# Design review: a nanobody against a DUF721 protein

The target is a DUF721 domain-containing protein from Candidatus Marinimicrobia, and the sequence used may represent one domain of it.

Target sequence: MMKSIKGPLTALLTRLTGPRALIEHEAFHKWREVVGEKIAAVTEPEKIVSGVLYVRVRDHVWRNELMMMSGELVERYRSLMGETVVKKIKFI

Starting nanobody (VHH), 121 residues: QVQLQESGGGLVQAGGSLRLSCAASRSLSLSFAMNWYRQPPGMQRELVATIIGLRITEYADSVKGRFTISRDRARNTVYLQMNSLKPEDTGVYYCNANTILGPPASRPDYWGQGTQVTVSS

Predicted structure:
């Protein structure tokens, strides 16, 4: 057996993954606060992967308009969280 | 601080057309909803038209098919094209801007001074 390298490595990976996972989880749940009730009513965040937030949009006109706003939304995330967690938003 | 200035109001006969303009003193992002309200004589101010971004529009039932709202980002201006005007369209028309982002309590809300529209029979 690899000499308990699984234990220290697992703990290290858990620590690295845990803090990142926690802050990405926070970002995921801040969608409504970032975008407000109007946009939240037509969208549903689906997942966040490596700083890319995937958001389902019910209406293709809204999807196109939101794509044009995405830079502002990313900046609003940075402002609210004090650091860059959401790097890009993809509307699906 | 953003200042909104309406223009284009006036006296017009029923069936006529007017185009209202609302110029903003600085650029507003597409996340600002731009709205036209009107206040008929002796009545409460009512929402007439809304544009969010460049293409998401909503209209009061009383003006659908007759009024068109549009937005020119390059000129920082929103327009209300009013066709087939009726005497009941008479009132003071106000331009309004508010961001749709964030919680309602933190949203800036800007109003113009209004422009009079009078539609005679």
């Amino acid at each position: 057996m690899m000499k308990s390298i699984k234990g220290p490595l697992t703990a290290l990976l858990t620590r690295l993954t845990g803090p990142r996972a926690l802050i990405e989880h926070e970002a995921f749940h801040k969608w409504r606060e970032v975008v407000g009730e109007k946009i939240a009513a037509v969208t549903e965040p689906e997942k966040i992967v490596s700083g890319v937030l995937y958001v389902r949009v019910r209406d293709h006109v809204w999807r196109n308009e939101l794509m044009m706003m995405s830079g502002e939304l990313v900046e609003r995330y940075r402002s609210l969280m004090g650091e860059t967690v959401v790097k890009k938003i993809k509307f699906i | 601080q953003v200042q909104l200035q309406e223009s284009g109001g006036g006296l017009v006969q029923a069936g006529g057309s007017l185009r209202l303009s609302c110029a903003a003193s600085r650029s507003l992002s597409l996340s600002f909803a731009m709205n036209w309200y009107r206040q008929p004589p002796g009545m409460q101010r009512e929402l007439v038209a809304t544009i969010i971004g460049l293409r998401i529009t909503e209209y009061a039932d009383s003006v659908k098919g007759r009024f068109t709202i549009s937005r020119d980002r390059a000129r920082n201006t929103v327009y209300l094209q009013m066709n087939s005007l009726k005497p009941e369209d008479t009132g003071v028309y106000y331009c309004n801007a508010n961001t749709i982002l964030g919680p309602p309590a933190s949203r800036p809300d800007y109003w113009g001074q209004g422009t009079q529209v009078t539609v005679s029979s």

The site was largely helical, with hydrophobic target residues such as V35, I39, W62 and L73 among the charged K38, E65, E72 and R76. All three of the nanobody's binding loops, CDR1 to CDR3, reached it. Numbering runs sequentially along each chain and follows no antibody scheme.

All structures and binding effects here were computed, and none has been checked by experiment. Each variant was made from, and compared with, the best design so far, called the template.

## Variant 1: I100→Y and L101→W

In the binder's CDR3, I100 lay against the target's I39 and W62, and L101 against V35, E72, L73 and R76. Predicted affinity fell sharply with these substitutions, and neither was kept.

No reliable complex emerged. Two adjacent aromatics may have been too bulky for a surface that accommodated aliphatic side chains.

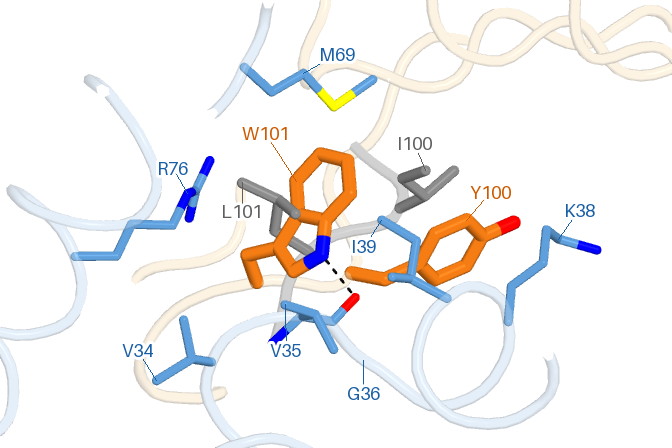
I100→Y and L101→W near target I39, M69 and R76, with old side chains gray, new ones orange and target residues blue. The close-ups each come from a single predicted structure, whose polar contacts are dashed; the text follows the consensus of the predictions, so the two can differ.

## Variant 2: L101→W and R107→Y

The binder's L101 rested on target V35, E72, L73 and R76, while R107, also in CDR3, only grazed G36 and E37. The pair lowered predicted affinity, so the template stood.

W101 added target I39 and M69 and a hydrogen bond to E72, and Y107 bonded to R76. However, the binder's I100 shifted from W62 to M69, and G102 lost its backbone hydrogen bond with V34. The larger side chains probably gained contacts by displacing the loop.

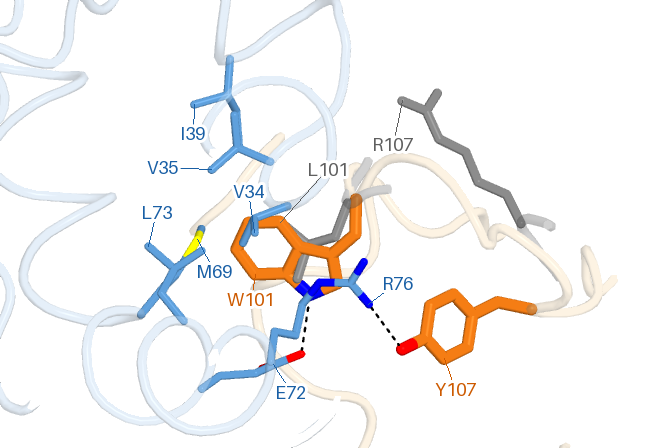
L101→W and R107→Y with target V34, M69, E72 and R76.

## Variant 3: L54→P and L101→F

The backbone of L54, in CDR2, hydrogen-bonded to target E65, and L101 sat against V35, E72, L73 and R76. For this binder, the substitutions were predicted to hinder binding severely, and both were dropped.

The binding mode was unresolved. Proline has no backbone NH to offer a carboxylate, and phenylalanine may have crowded the leucine's site; either could have been responsible.

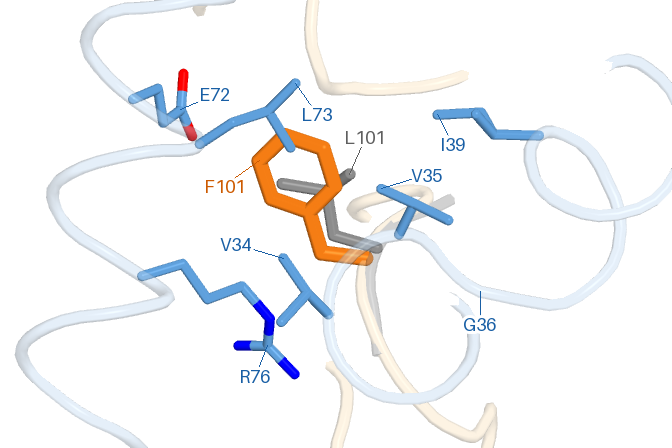
L101→F among target V35, E72, L73 and R76.

## Variant 4: N98→D and P103→S

In CDR3, N98 had no persistent target contact, and P103 brushed the target's E33 and R76. Modelled binding was essentially preserved, and the template was not replaced.

D98 also stayed clear of the target, while S103 only skimmed R76. Neither formed a substantial interaction, consistent with the flat result.

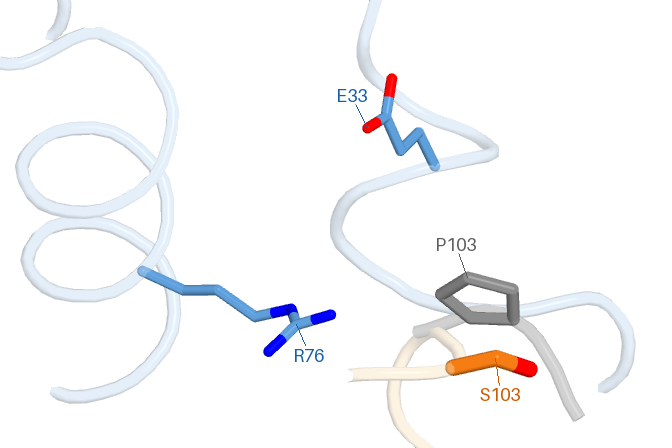
P103→S beside target E33 and R76.

## Variant 5: I56→D and G102→A

CDR2's I56 leaned on target W62 and E65, and CDR3's G102 shared a backbone hydrogen bond with V34. With these substitutions, the binder was expected to bind far less tightly, and neither was retained.

The model gave no dependable placement. Aspartate would replace a hydrophobic contact with a negative charge near E65, and alanine might strain a turn suited to glycine.

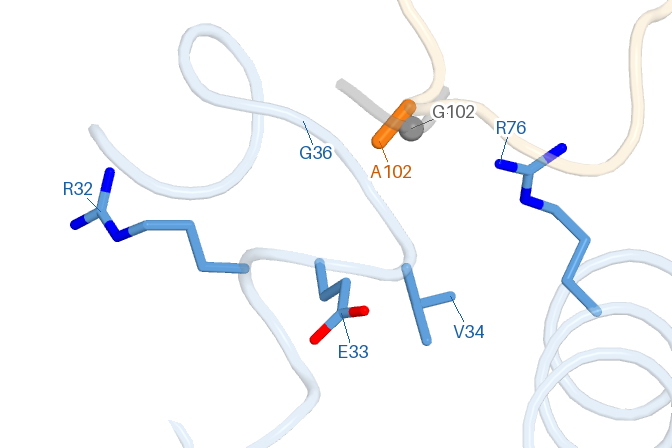
G102→A near target E33, V34 and G36.

## Variant 6: I56→G and R107→H

The binder's I56 contacted target W62 and E65, whereas R107 lay just within reach of G36 and E37. The pair made predicted binding much worse, leaving the template unchanged.

No trustworthy pose was available to inspect. Removing the isoleucine side chain from W62 seems the likelier cause, given how little R107 touched, but the two were not separated.

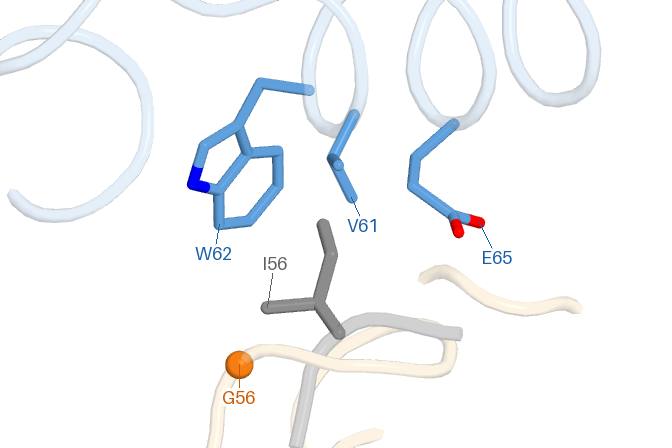
I56→G with target V61, W62 and E65.

## Variant 7: S31→M and I100→R

S31, in CDR1, hydrogen-bonded to target E72, and I100 nestled against I39 and W62. Computed affinity dropped steeply, and the variant was set aside.

Its position on the target was uncertain. Methionine lacks serine's hydroxyl, and arginine would bring a positive charge to a hydrophobic patch near target K38, so both were plausible liabilities.

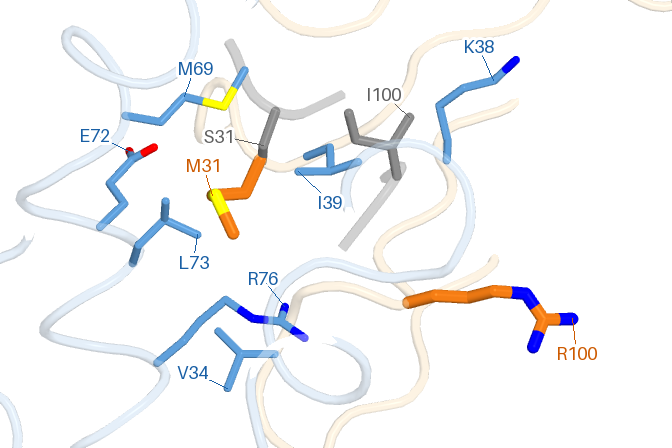
S31→M and I100→R near target K38, I39 and E72.

## Variant 8: P103→S and R107→K

Both CDR3 residues were peripheral, P103 brushing target E33 and R76, and R107 brushing G36 and E37. Together the substitutions raised predicted affinity, and this variant became the template.

S103 made a backbone-to-backbone hydrogen bond with E33, and the backbone of the binder's G102 gained one to R76. K107 had no lasting target contact. Replacing proline frees a backbone NH, which may have helped. Yet the same serine made no such bond in variant 4, so the gain cannot be assigned to it alone.

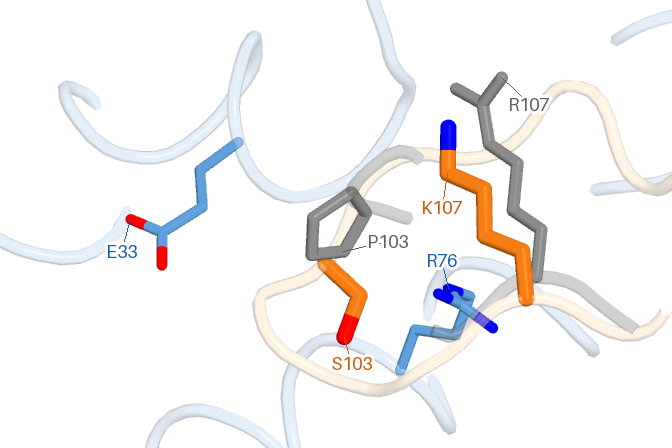
P103→S and R107→K with target E33 and R76, the old binder overlaid on the new pose.

## Variant 9: L101→Y and G102→A

In the new template, L101 touched target E72, L73 and R76, and G102's backbone bonded to V34 and R76. These substitutions were predicted to hinder binding greatly and were not carried forward.

Y101 added V35 and a hydrogen bond to E72, but A102 lost the V34 bond and the binder's S103 lost its bond to E33. As in variant 2, extra side-chain contact apparently failed to compensate for disrupted backbone pairing.

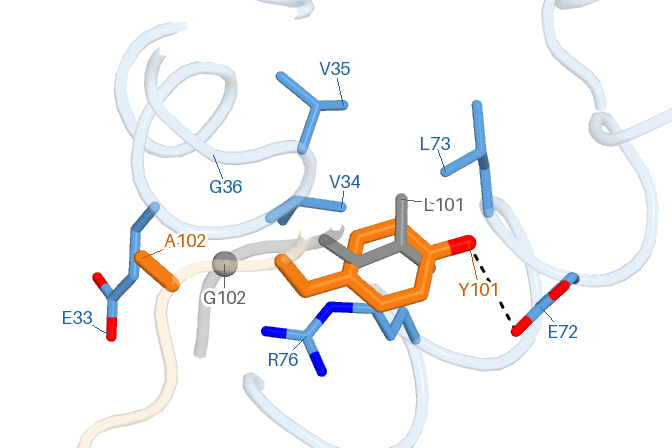
L101→Y and G102→A with target E33, V34, V35 and E72.

## Variant 10: L54→I and L101→I

The binder's L54 bonded through its backbone to target E65, and L101 met E72, L73 and R76. Modelled binding was diminished, so both leucines stayed.

I54 preserved the E65 bond. I101 lost contact with R76, as did the backbone of neighboring G102. Isoleucine branches closer to the backbone than leucine, and that difference in shape may have loosened the fit at 101.

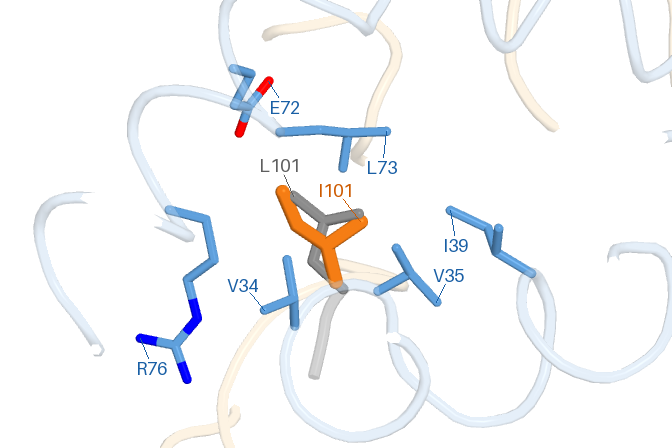
L101→I beside target E72, L73 and R76.

## Variant 11: L30→M and S103→Y

CDR1's L30 lay against target M68, and CDR3's S103 paired with the backbone of E33. With these substitutions, the binder was expected to bind more tightly, and it became the template.

Y103 made backbone hydrogen bonds with E33, V34 and R76, while G102 gave up its R76 bond. The tyrosine also reached target S79 and L80. M30 only grazed M68 and M69, so the ring's added surface is the likelier source of the gain, although it was not tested alone.

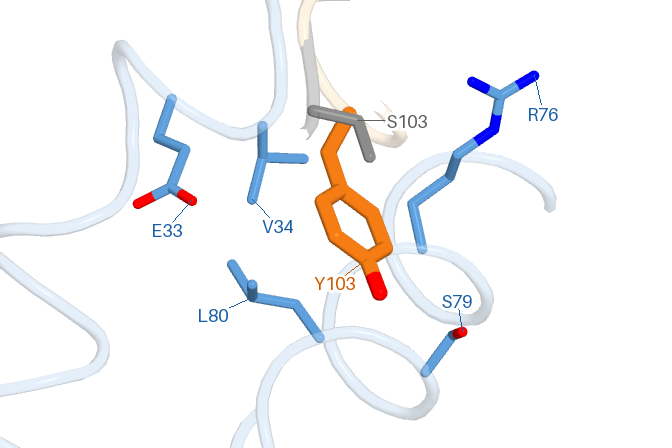
S103→Y with target E33, V34, R76, S79 and L80.

## Variant 12: R55→W and I56→R

In CDR2, R55's backbone bonded to target E65, and I56 rested on W62 and E65. The pair made predicted binding far worse and was discarded.

W55 kept the backbone bond and lay against N64, E65 and M68. R56 formed a salt bridge with D59, touched V61 and W62, and bonded through its backbone to E65. These richer contacts do not explain the loss, though partly burying arginine in place of isoleucine may have been costly.

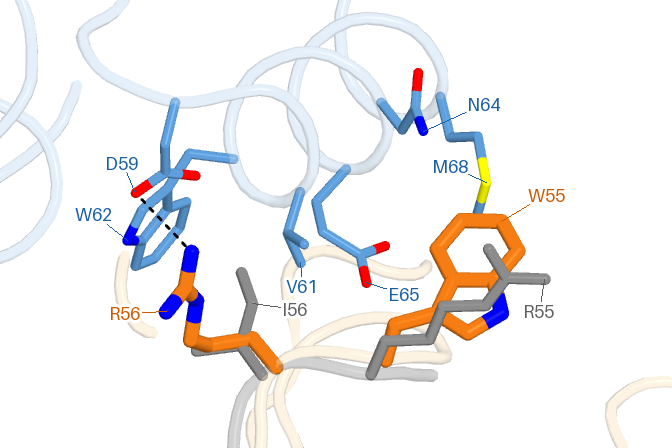
R55→W and I56→R with target D59, W62, E65 and M68.

## Variant 13: I52→F and I56→L

These CDR2 isoleucines both touched target W62, with I52 also meeting K38 and I56 meeting E65. Predicted affinity fell a long way, and the template stood.

F52 traded K38 for M69, L56 added V61, and the binder's P104 lost contact with R76. Both replacements were hydrophobic, which suggests that shape mattered around W62, though these shifts hardly account for so large a drop.

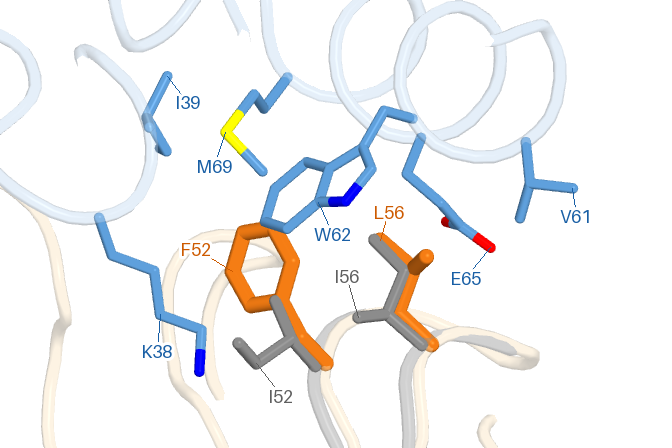
I52→F and I56→L with target K38, V61, W62 and M69.

## Variant 14: I56→L and L101→H

The binder's I56 adjoined target W62 and E65, and L101 in this template contacted V35, E72, L73 and R76. The substitutions greatly lowered computed affinity, and neither was adopted.

No credible arrangement was found. A polar histidine ring may have suited V35 and L73 poorly, but I56→L also appeared in variant 13 and remained a suspect.

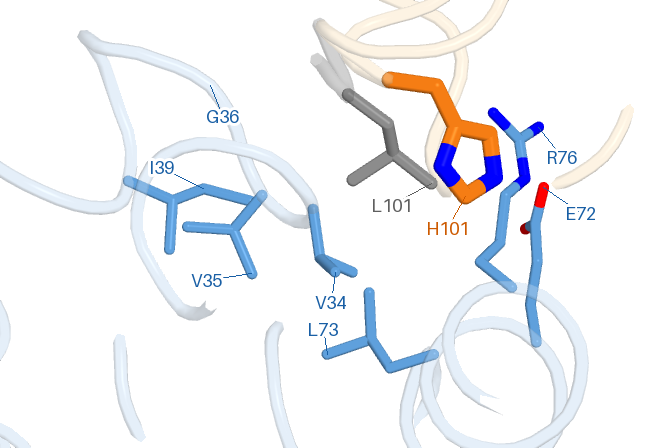
L101→H near target V35, E72 and L73, with the variant overlaid on the earlier design's pose.

## Variant 15: T99→N and Y103→S

In CDR3, T99 skimmed target R76, while Y103 bonded to E33, V34 and R76 and covered S79 and L80. For this binder, the pair was predicted to hinder binding, so it was not kept.

N99 made only slight contact with E72 and R76. S103 held E33 but lost the tyrosine's other partners, and the binder's I100 left W62. New backbone bonds from G102 and P104 to R76 apparently did not compensate. This supported a role for the ring, although T99→N may have contributed.

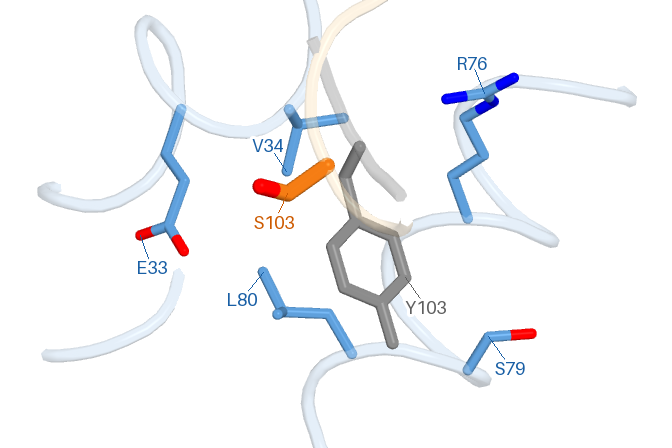
Y103→S with target E33, V34, S79 and L80.

## Variant 16: L101→W and Y103→F

The binder's L101 lay on target V35, E72, L73 and R76, and Y103 combined its backbone bonds with contact at S79 and L80. Modelled binding was greatly diminished, and the template remained.

F103 reproduced the tyrosine's contacts. W101 again added I39, M69 and a hydrogen bond to E72, while the binder's I100 moved from W62 to M69 and P104 lost R76. The echo of variant 2 pointed to tryptophan, without excluding a role for the missing hydroxyl.

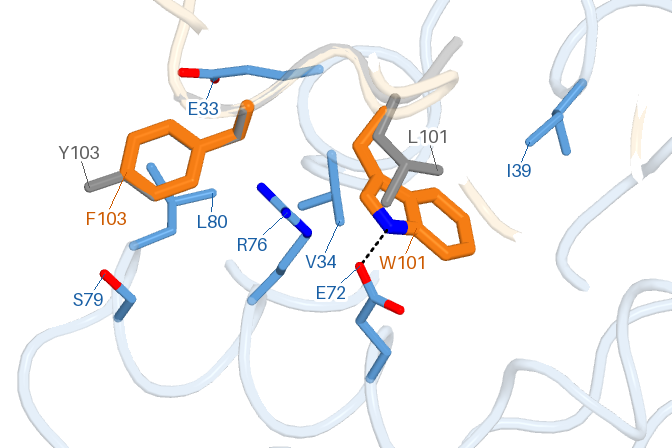
L101→W and Y103→F with target I39, E72, R76 and L80.

## Variant 17: S29→N and S31→N

Both CDR1 serines hydrogen-bonded to target E72, and S31 also touched M69. With asparagines there, the binder was expected to bind less tightly, and the serines were retained.

Neither asparagine bonded to E72, although N31 still met M69. The binder's L101 also lost contact with E72. The longer amides probably could not match the geometry of the short hydroxyls.

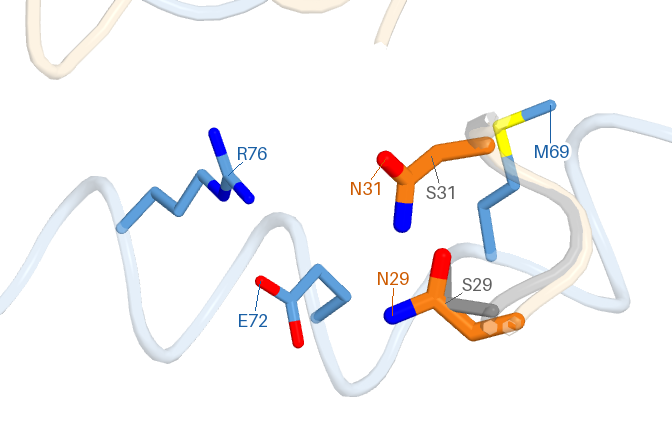
S29→N and S31→N with target M69, E72 and R76.

## The final design

Variant 11 was the best overall, carrying L30→M, P103→Y and R107→K relative to the start. It was predicted to bind far better than the starting nanobody, with a confidently modelled interface.

Final sequence: QVQLQESGGGLVQAGGSLRLSCAASRSLSMSFAMNWYRQPPGMQRELVATIIGLRITEYADSVKGRFTISRDRARNTVYLQMNSLKPEDTGVYYCNANTILGYPASKPDYWGQGTQVTVSS

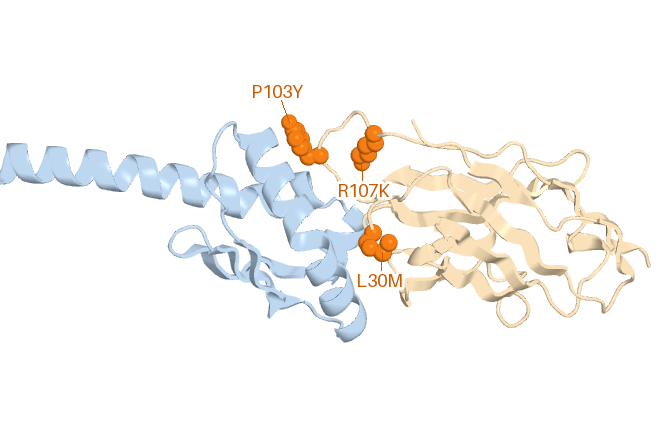
The final complex, with the target pale blue, the binder pale orange and side chains that differ from the start as orange spheres.

## What this target wants

Substitutions came in pairs, so preferences at single positions are inferences. The predictions favored an aliphatic core on the binder: I52, I56 and I100 around target W62, and L101 against V35, E72, L73 and R76. Every variant that altered one of these fared worse, even with a leucine–isoleucine swap.

Around that core, the preferred design used small hydroxyls at binder positions 29 and 31 for target E72, backbone bonds from 54 and 55 to E65, and a salt bridge from E58 to K38, which was never varied. In CDR3, the predictions favored glycine at 102 and tyrosine at 103, pairing with the target backbone at E33 and V34 while the ring reached S79 and L80. Binder positions 30 and 107 appeared more accommodating.

The models argued against aromatics at 100 and 101, charge at 56 and 100, proline at 54 and alanine at 102. Added contacts were a poor guide to predicted affinity when they came at the expense of W62 packing or CDR3's backbone bonds.